Mutating a nanobody against a GIY-YIG domain-containing protein

The target was a GIY-YIG domain-containing protein from Bacteria candidate phyla: MHYVYLLLSSKKKWIYIGCTDDLKRRFLDHQKGKILSTKAYKPLCLTYYEAYLNKTDARTREIELKK

The starting nanobody, numbered sequentially like the target, was: EVQLVESGGGLVQAGDSLRLSCTASGRTSGIIAMAWFRQAPGKEREFVSVINLKDGEPDYADSVRGRFSISADSAKNTVYLQMNSLKPEDTAVYYCAVEFAYYDYDFDYDSNEIHWGQGTQVTVSS

The two are predicted to dock like this:
Amino acid sequence: MHYVYLLLSSKKKWIYIGCTDDLKRRFLDHQKGKILSTKAYKPLCLTYYEAYLNKTDARTREIELKK
Amino acid sequence: EVQLVESGGGLVQAGDSLRLSCTASGRTSGIIAMAWFRQAPGKEREFVSVINLKDGEPDYADSVRGRFSISADSAKNTVYLQMNSLKPEDTAVYYCAVEFAYYDYDFDYDSNEIHWGQGTQVTVSS
């Protein structure tokens, strides 16, 4: 299963869009501050996700959302 | 491959200031954050400061907040760390780090890649 997800910052008006095959682990990585690009925007909230069987469909959707 | 060049380290007295810089060159497309970490003798490498290159938003470890200031020139892929009111406990090797945003075509991992510099020594004597 492949996930496209959206994080909101509680600190300021900012969004992050990502794609992963392990959403629980990836979100914990963000929360633990392991991702440098999002570290300054913690606390982060997982507000939206979509699940795809097909990796290509998830990637296509991620690109759409980043536009 | 990305090359990271750090400078500005040295020996100073407690209360002094130093300014570190780090320039990324070579393969620099996709750098989205630049950061400083440090490692004191016998300790694990610890986070010092980060700046998001998209909007310039900084963050700091609590131990340096209010004393250190990070800034960036994203057009030059250069990050600076202004270190004020230095203390002996700030003695460490300071490492520059950069994070790339990779759009992994395999999607096996949504992994951001981090590259490390060789480090610059900062020594603060009492």
């Amino acid at each position: 299963m492949h996930y496209v997800y959206l994080l909101l910052s509680s600190k300021k008006k900012w969004i992050y869009i990502g794609c992963t095959d392990d959403l629980k682990r990836r979100f914990l990585d963000h929360q633990k501050g392991k991702i440098l690009s999002t570290k300054a925007y913690k606390p982060l909230c997982l507000t939206y996700y979509e699940a795809y069987l097909n990796k290509t469909d998830a990637r296509t959707r991620e690109i759409e959302l980043k536009k | 491959e990305v090359q990271l060049v750090e400078s500005g380290g040295g020996l100073v007295q407690a209360g002094d200031s130093l300014r570190l810089s780090c320039t990324a060159s070579g393969r620099t497309s996709g750098i989205i954050a630049m950061a400083w970490f440090r490692q004191a003798p016998g300790k694990e490498r610890e986070f010092v400061s980060v700046i998001n290159l998209k909007d310039g938003e900084p963050d700091y470890a609590d131990s340096v907040r209010g004393r250190f200031s990070i800034s960036a020139d994203s057009a030059k892929n250069t990050v600076y760390l202004q270190m004020n009111s230095l203390k002996p406990e700030d003695t460490a090797v300071y490492y520059c780090a950069v994070e790339f945003a990779y759009y992994d075509y395999d999607f096996d991992y949504d992994s951001n890649e981090i590259h490390w510099g060789q480090g610059t020594q900062v020594t603060v004597s009492s």

All structures and changes in binding described here were predicted, not measured.

Round 1 combined A35K in CDR1 with Y105N, F107V and I114Q in CDR3, and was expected to hurt binding. Binder A35 and I114 had both rested against target L36. The variant could not be placed reliably, but polar side chains plausibly made poor partners for that leucine. The starting sequence remained the working design.

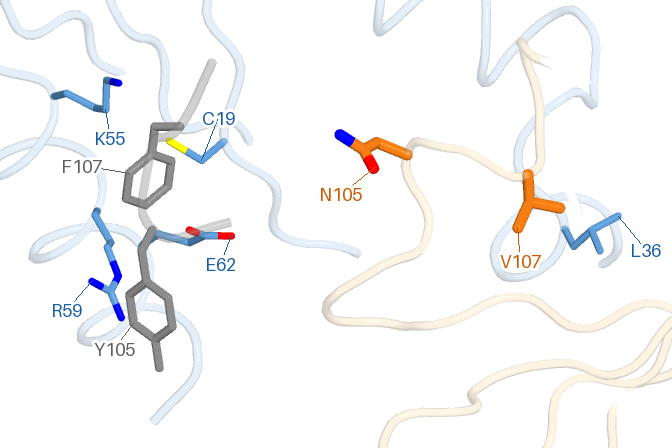
Y105N and F107V overlaid on the earlier pose near target K55 and R59, with old side chains gray, new ones orange and target residues blue. Each close-up shows one of several predicted models, with close polar atoms joined by dashes; the discussion ignores those that don't recur across predictions.

Round 2 tried D55T in CDR2 with F107S and D110T in CDR3, and predicted binding was essentially unchanged. Threonine preserved the hydrogen bond and packing between binder position 55 and target Y41. Binder S107 gained a backbone hydrogen bond to target K55, while position 110 loosened against target T20 and binder E57 lost its salt bridge to target K11. Nothing was carried forward.

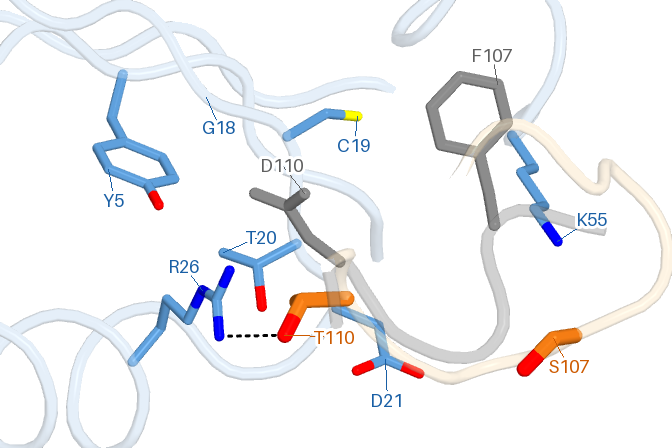
D110T and F107S near target C19, T20, R26 and K55.

In round 3, the CDR3 mutations Y105R, D106K and S111D were neither favored nor disfavored, and were not kept. The original residues had only grazed target R59, K55 and R26, respectively, and their replacements engaged no better, which probably explains why the changes in charge mattered so little.

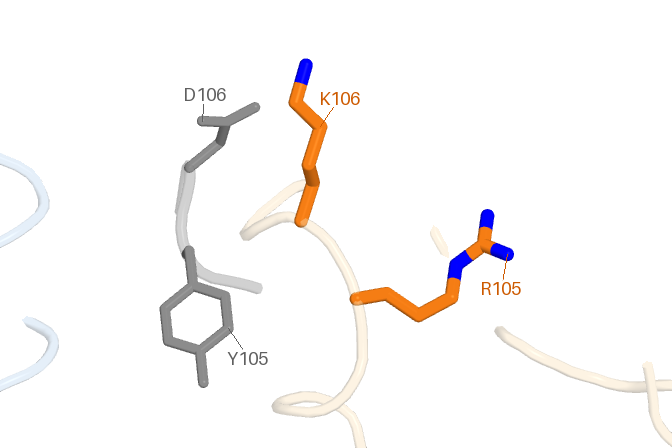
Y105R and D106K, with the old binder overlaid on the new pose.

Round 4 brought D55S, E57I and D59E in CDR2 and Y109M in CDR3, a set the calculation disfavored. Binder E57 had formed salt bridges with target K11 and K12, which isoleucine cannot do. That was a possible cause, though no dependable complex emerged to confirm it.

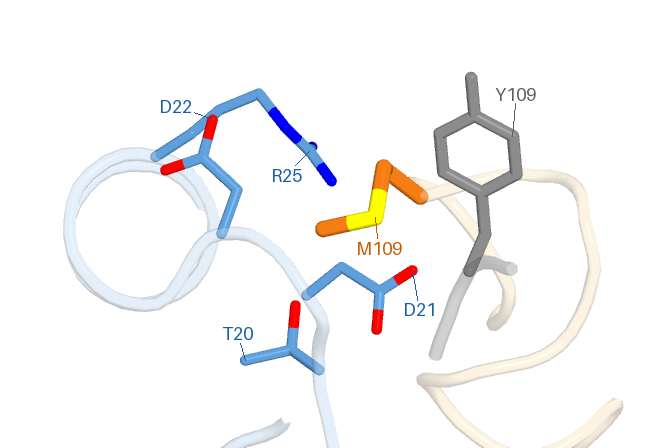
Y109M near target T20, D21 and R25.

Y103W, Y105K and S111T, all in CDR3, made no appreciable predicted difference in round 5. Binder Y103 had lain against target K66, and tryptophan lay against target R59 instead, apparently an even trade. The other two new residues found no lasting contact, and the working design stood.

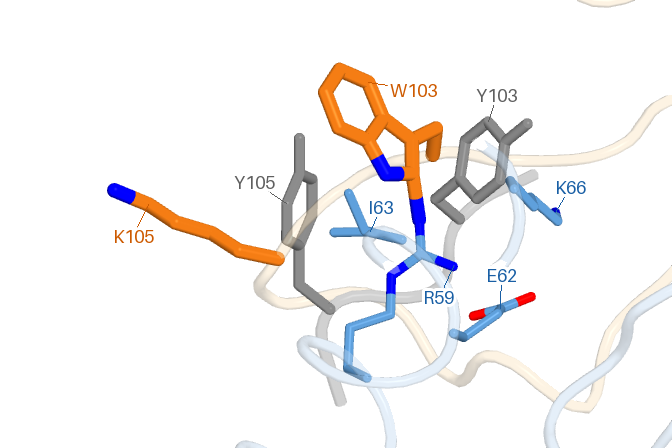
Y103W and Y105K near target R59, E62 and K66.

Round 6 paired N52S and D55S in CDR2 with D108N and I114L in CDR3, and was expected to hurt. Binder N52 had hydrogen-bonded to the backbone of target S37, and binder D55 to target Y41. The shorter serines may have fallen short of these partners, although the variant's placement was uncertain.

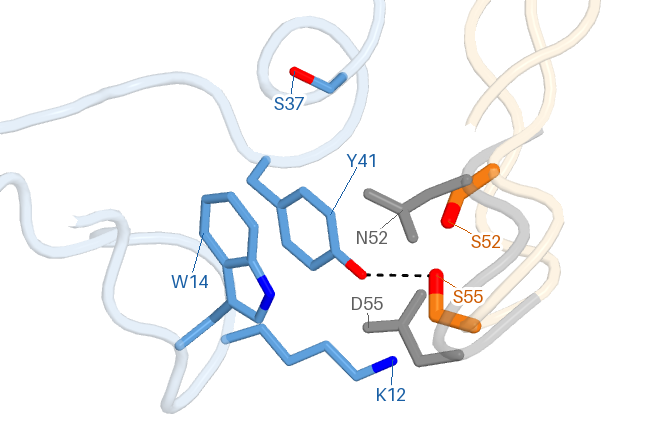
D55S and N52S near target W14, S37 and Y41.

Round 7 introduced F100L, D108G, D110T and N112F in CDR3, and the calculation strongly favored them. Binder G108 made a backbone hydrogen bond to target H2, where aspartate had lacked a stable partner. Position 110, previously resting on target T20, now hydrogen-bonded through its backbone to target R26 and the backbone of target C19. Binder F112 kept the asparagine's contact with target I35 and added R26, whose long side chain offers a good surface for an aromatic ring. Binder L100, like its predecessor, had no consistent contact.

Elsewhere, binder Y103 and Y105 engaged target R59 and K55, while binder A35 and E57 lost their contacts with target L36 and K11. D110T had not produced those backbone bonds in round 2, so the combination probably reseated the loop. All four mutations entered the working design.

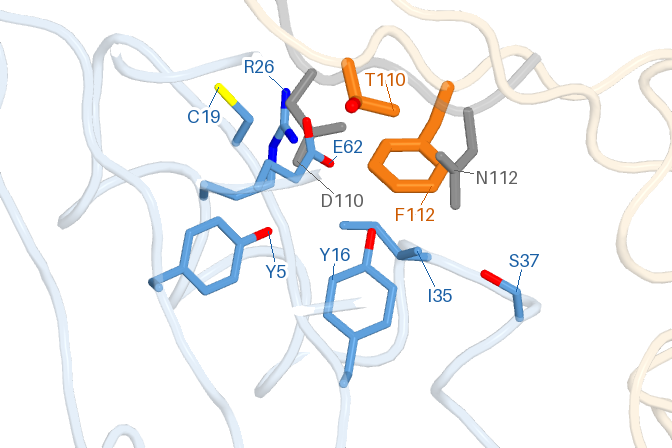
D110T and N112F near target C19, R26 and I35.

In round 8, I32L in CDR1, V50L in CDR2, and Y103K and T110E in CDR3 were expected to hurt considerably. Both leucines preserved the earlier packing. Binder K103, however, put a positive charge beside target R59, and binder E110 lost the bonds to target C19 and R26. The bond from binder G108 to target H2 also vanished, suggesting that the loop had been unsettled.

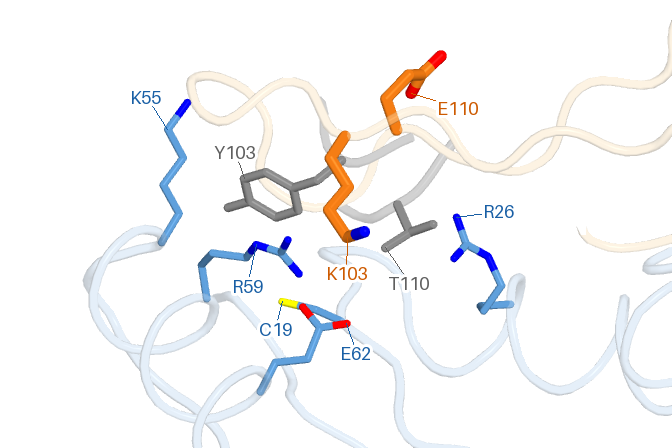
T110E and Y103K near target C19, R26 and R59.

Round 9 tested I32A, T110Y and S111K, which the calculation disfavored. Binder Y110 retained the backbone bonds and added hydrogen bonds to target R59, E62 and K66, while binder K111 stayed unengaged. The small A32 nearly lost touch with target S37, and binder G108 let go of target H2. These losses may have outweighed the added bonds.

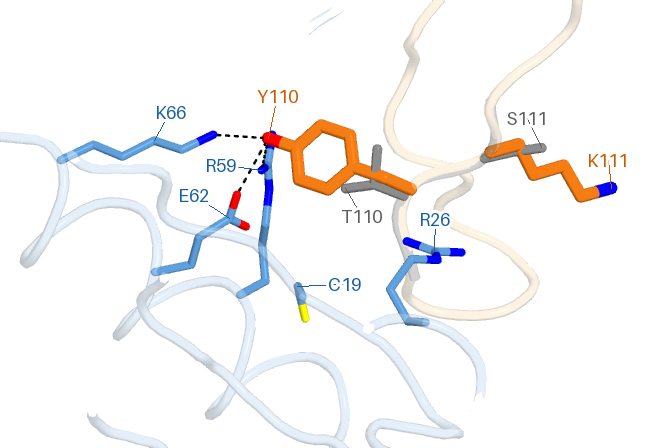
T110Y and S111K near target R59, E62 and K66.

N52H, Y105F and Y109W followed in round 10 and were strongly disfavored. Binder N52 had bonded to the backbone of target S37, and binder Y109 had leaned on target T20 and D21. Bulkier replacements may have fitted poorly, but there was no trustworthy structure to inspect.

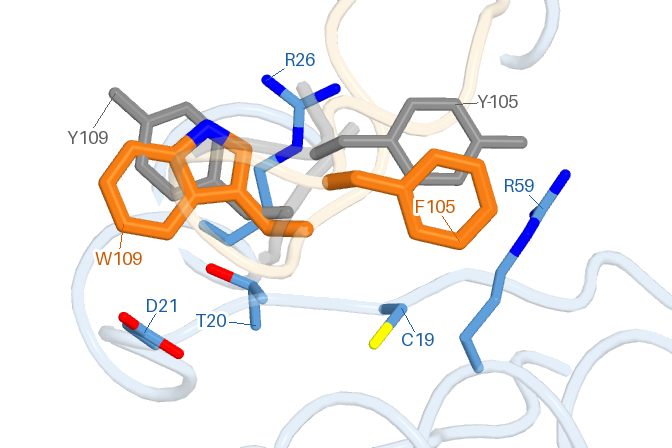
Y109W and Y105F near target T20, D21 and R59.

Round 11 made V50I, Y103D, F107L and Y109N, together expected to hurt badly. The binder gave up aromatic rings that had covered target R59 from position 103 and target T20 and D21 from position 109. With the new binding geometry unresolved, the contacts could not identify the cause.

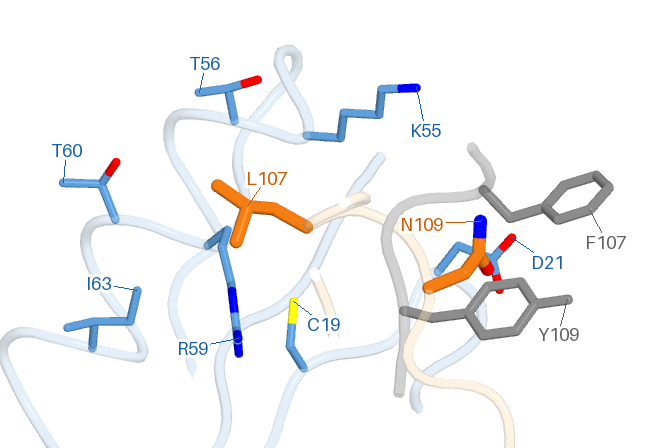
Y109N and F107L overlaid on the earlier pose near target D21, K55 and R59.

For round 12, the mutations were N52S, E99M, Y103E and F107N, and the calculation heavily disfavored them. Binder E99, in CDR3, had hydrogen-bonded to the backbone of target L36 and S37 and to the S37 side chain. Methionine cannot reproduce that network, a likely contributor, although the variant had no reliable pose and carried three other changes.

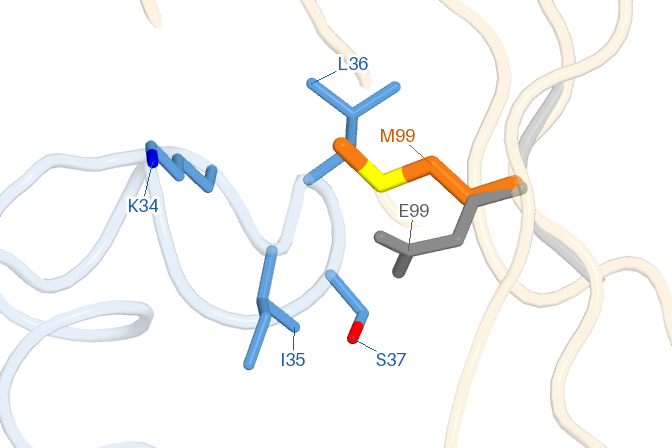
E99M overlaid on the earlier pose near target I35, L36 and S37.

Round 13 combined D55T, Y105D and Y109Q, and was expected to help. Binder D105 kept the backbone hydrogen bond to target K55 and added a salt bridge to its positive side chain. Where tyrosine had simply rested on target T20 and D21, the flexible, polar Q109 hydrogen-bonded to target T20 and R26. Binder T55 gave up a hydrogen bond to target W14 but kept the one to Y41 and packed against that ring.

D55T had belonged to a neutral set in round 2, so the CDR3 pair seemed the likelier source of the gain, though neither was tested alone. All three mutations joined the working design.

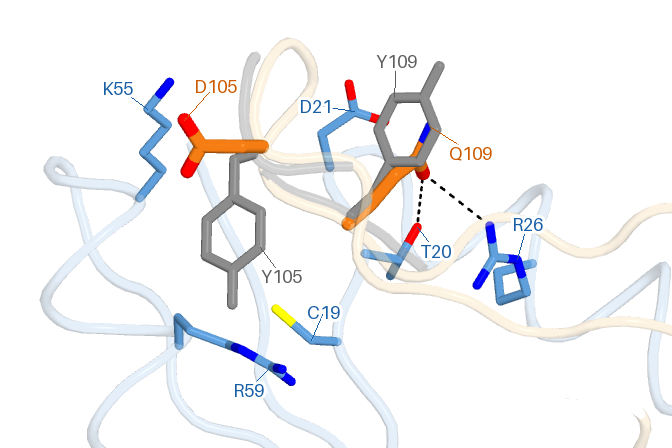
Y109Q and Y105D near target T20, R26 and K55.

In round 14, E57G, D59A, Y103F and F107Y were strongly disfavored. Glycine at binder position 57 removed the salt bridge to target K12 and most of the contact with target A40 and Y41, and binder N52 also stopped packing against Y41. The other mutated positions kept or extended their contacts, which made E57G the leading suspect.

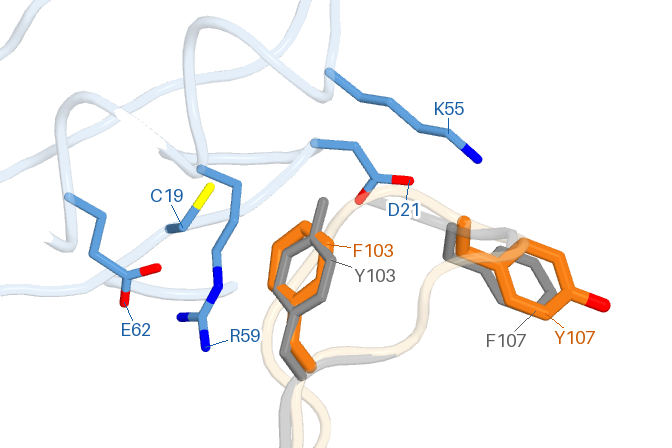
Y103F and F107Y near target C19, D21 and R59.

Round 15 tried E57K, G108L and T110K, which were expected to hurt greatly. No convincing complex was modelled. In the earlier geometry, binder K57 would have faced the like-charged target K12, and leucine might have restricted the backbone shape that let binder G108 reach target H2.

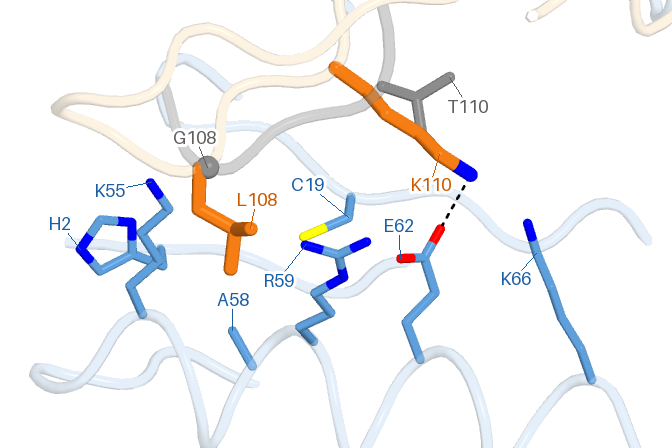
G108L and T110K near target H2, C19 and R59.

D59N, D105Q and F112W made up round 16, and the calculation disfavored them by a wide margin. Glutamine removed the charge that binder D105 had paired with target K55, and tryptophan may have been too large for the site on target R26 and I35. Both explanations remained tentative without a well-defined pose.

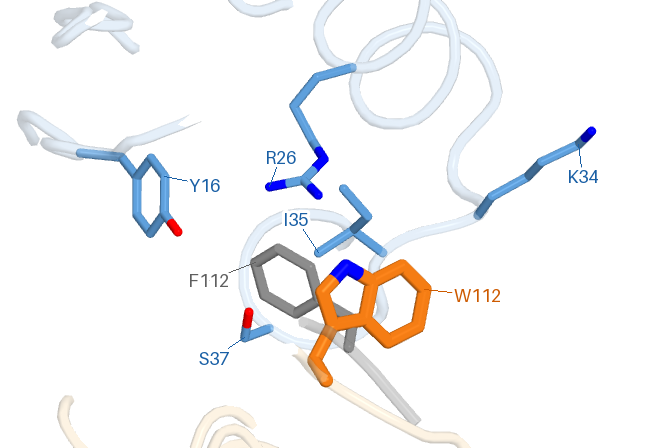
F112W overlaid on the earlier pose near target Y16, R26 and I35.

Round 17 joined P58A in CDR2 to F112Y and I114M in CDR3, and was expected to hurt substantially. Binder A58 gained a backbone hydrogen bond to target K11, binder Y112 added a hydrogen bond to target Y16, and binder M114 still touched target L36. These local contacts did not explain the result. The cost may have arisen elsewhere, as binder A33 and N52 lost their packing and hydrogen bond, respectively, with target S37.

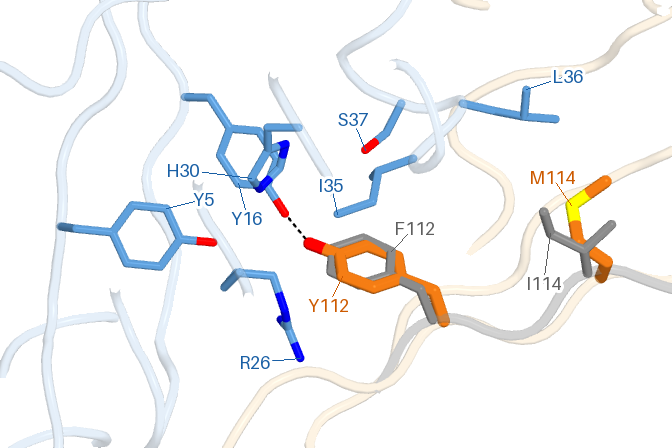
F112Y and I114M near target Y16, R26, I35 and L36.

The best design overall came from round 13 and was strongly favored over the start, with a confidently modelled interface. It carried D55T, F100L, Y105D, D108G, Y109Q, D110T and N112F: EVQLVESGGGLVQAGDSLRLSCTASGRTSGIIAMAWFRQAPGKEREFVSVINLKTGEPDYADSVRGRFSISADSAKNTVYLQMNSLKPEDTAVYYCAVELAYYDDDFGQTSFEIHWGQGTQVTVSS

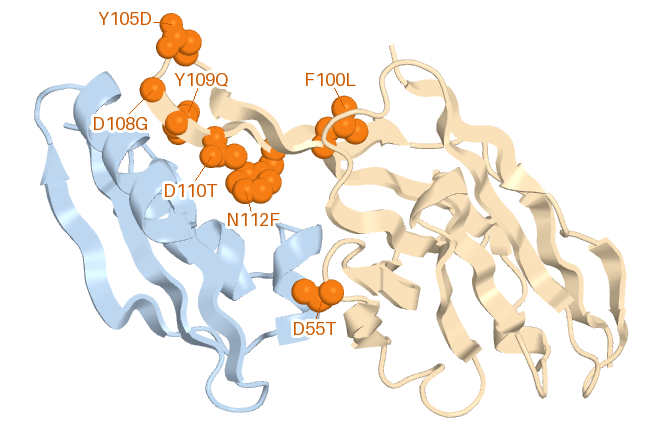
The whole final complex, with the target pale blue, the binder pale orange and side chains that differ from the start as orange spheres.

The predictions favored a binder that held the target stretch from I35 to Y41 with both nonpolar and polar groups. Binder I32, A33, V50 and I114, with framework F37 and F47, supplied nonpolar surface around target L36, S37 and K39. Binder N52 and E99 supplied hydrogen bonds around target S37, position 55 suited a small hydrogen-bonding partner for target Y41, and the acidic E57 met target K12.

In CDR3, they favored glycine at 108 and threonine at 110, with the backbone bonded to target H2, C19 and R26. Around these, they preferred phenylalanine at 112 against target R26 and I35, an acid at 105 for target K55, glutamine at 109 for target T20 and R26, and tyrosine at 103 on target R59.

The calculation disfavored sets that replaced binder V50, N52, E57, D59, E99 or I114, put a charge at 103, or enlarged T110 or F112. Because mutations always came in groups, these are cautions about combinations rather than verdicts on single residues. New hydrogen bonds did not reliably improve predicted binding when the existing contacts around target S37 weakened.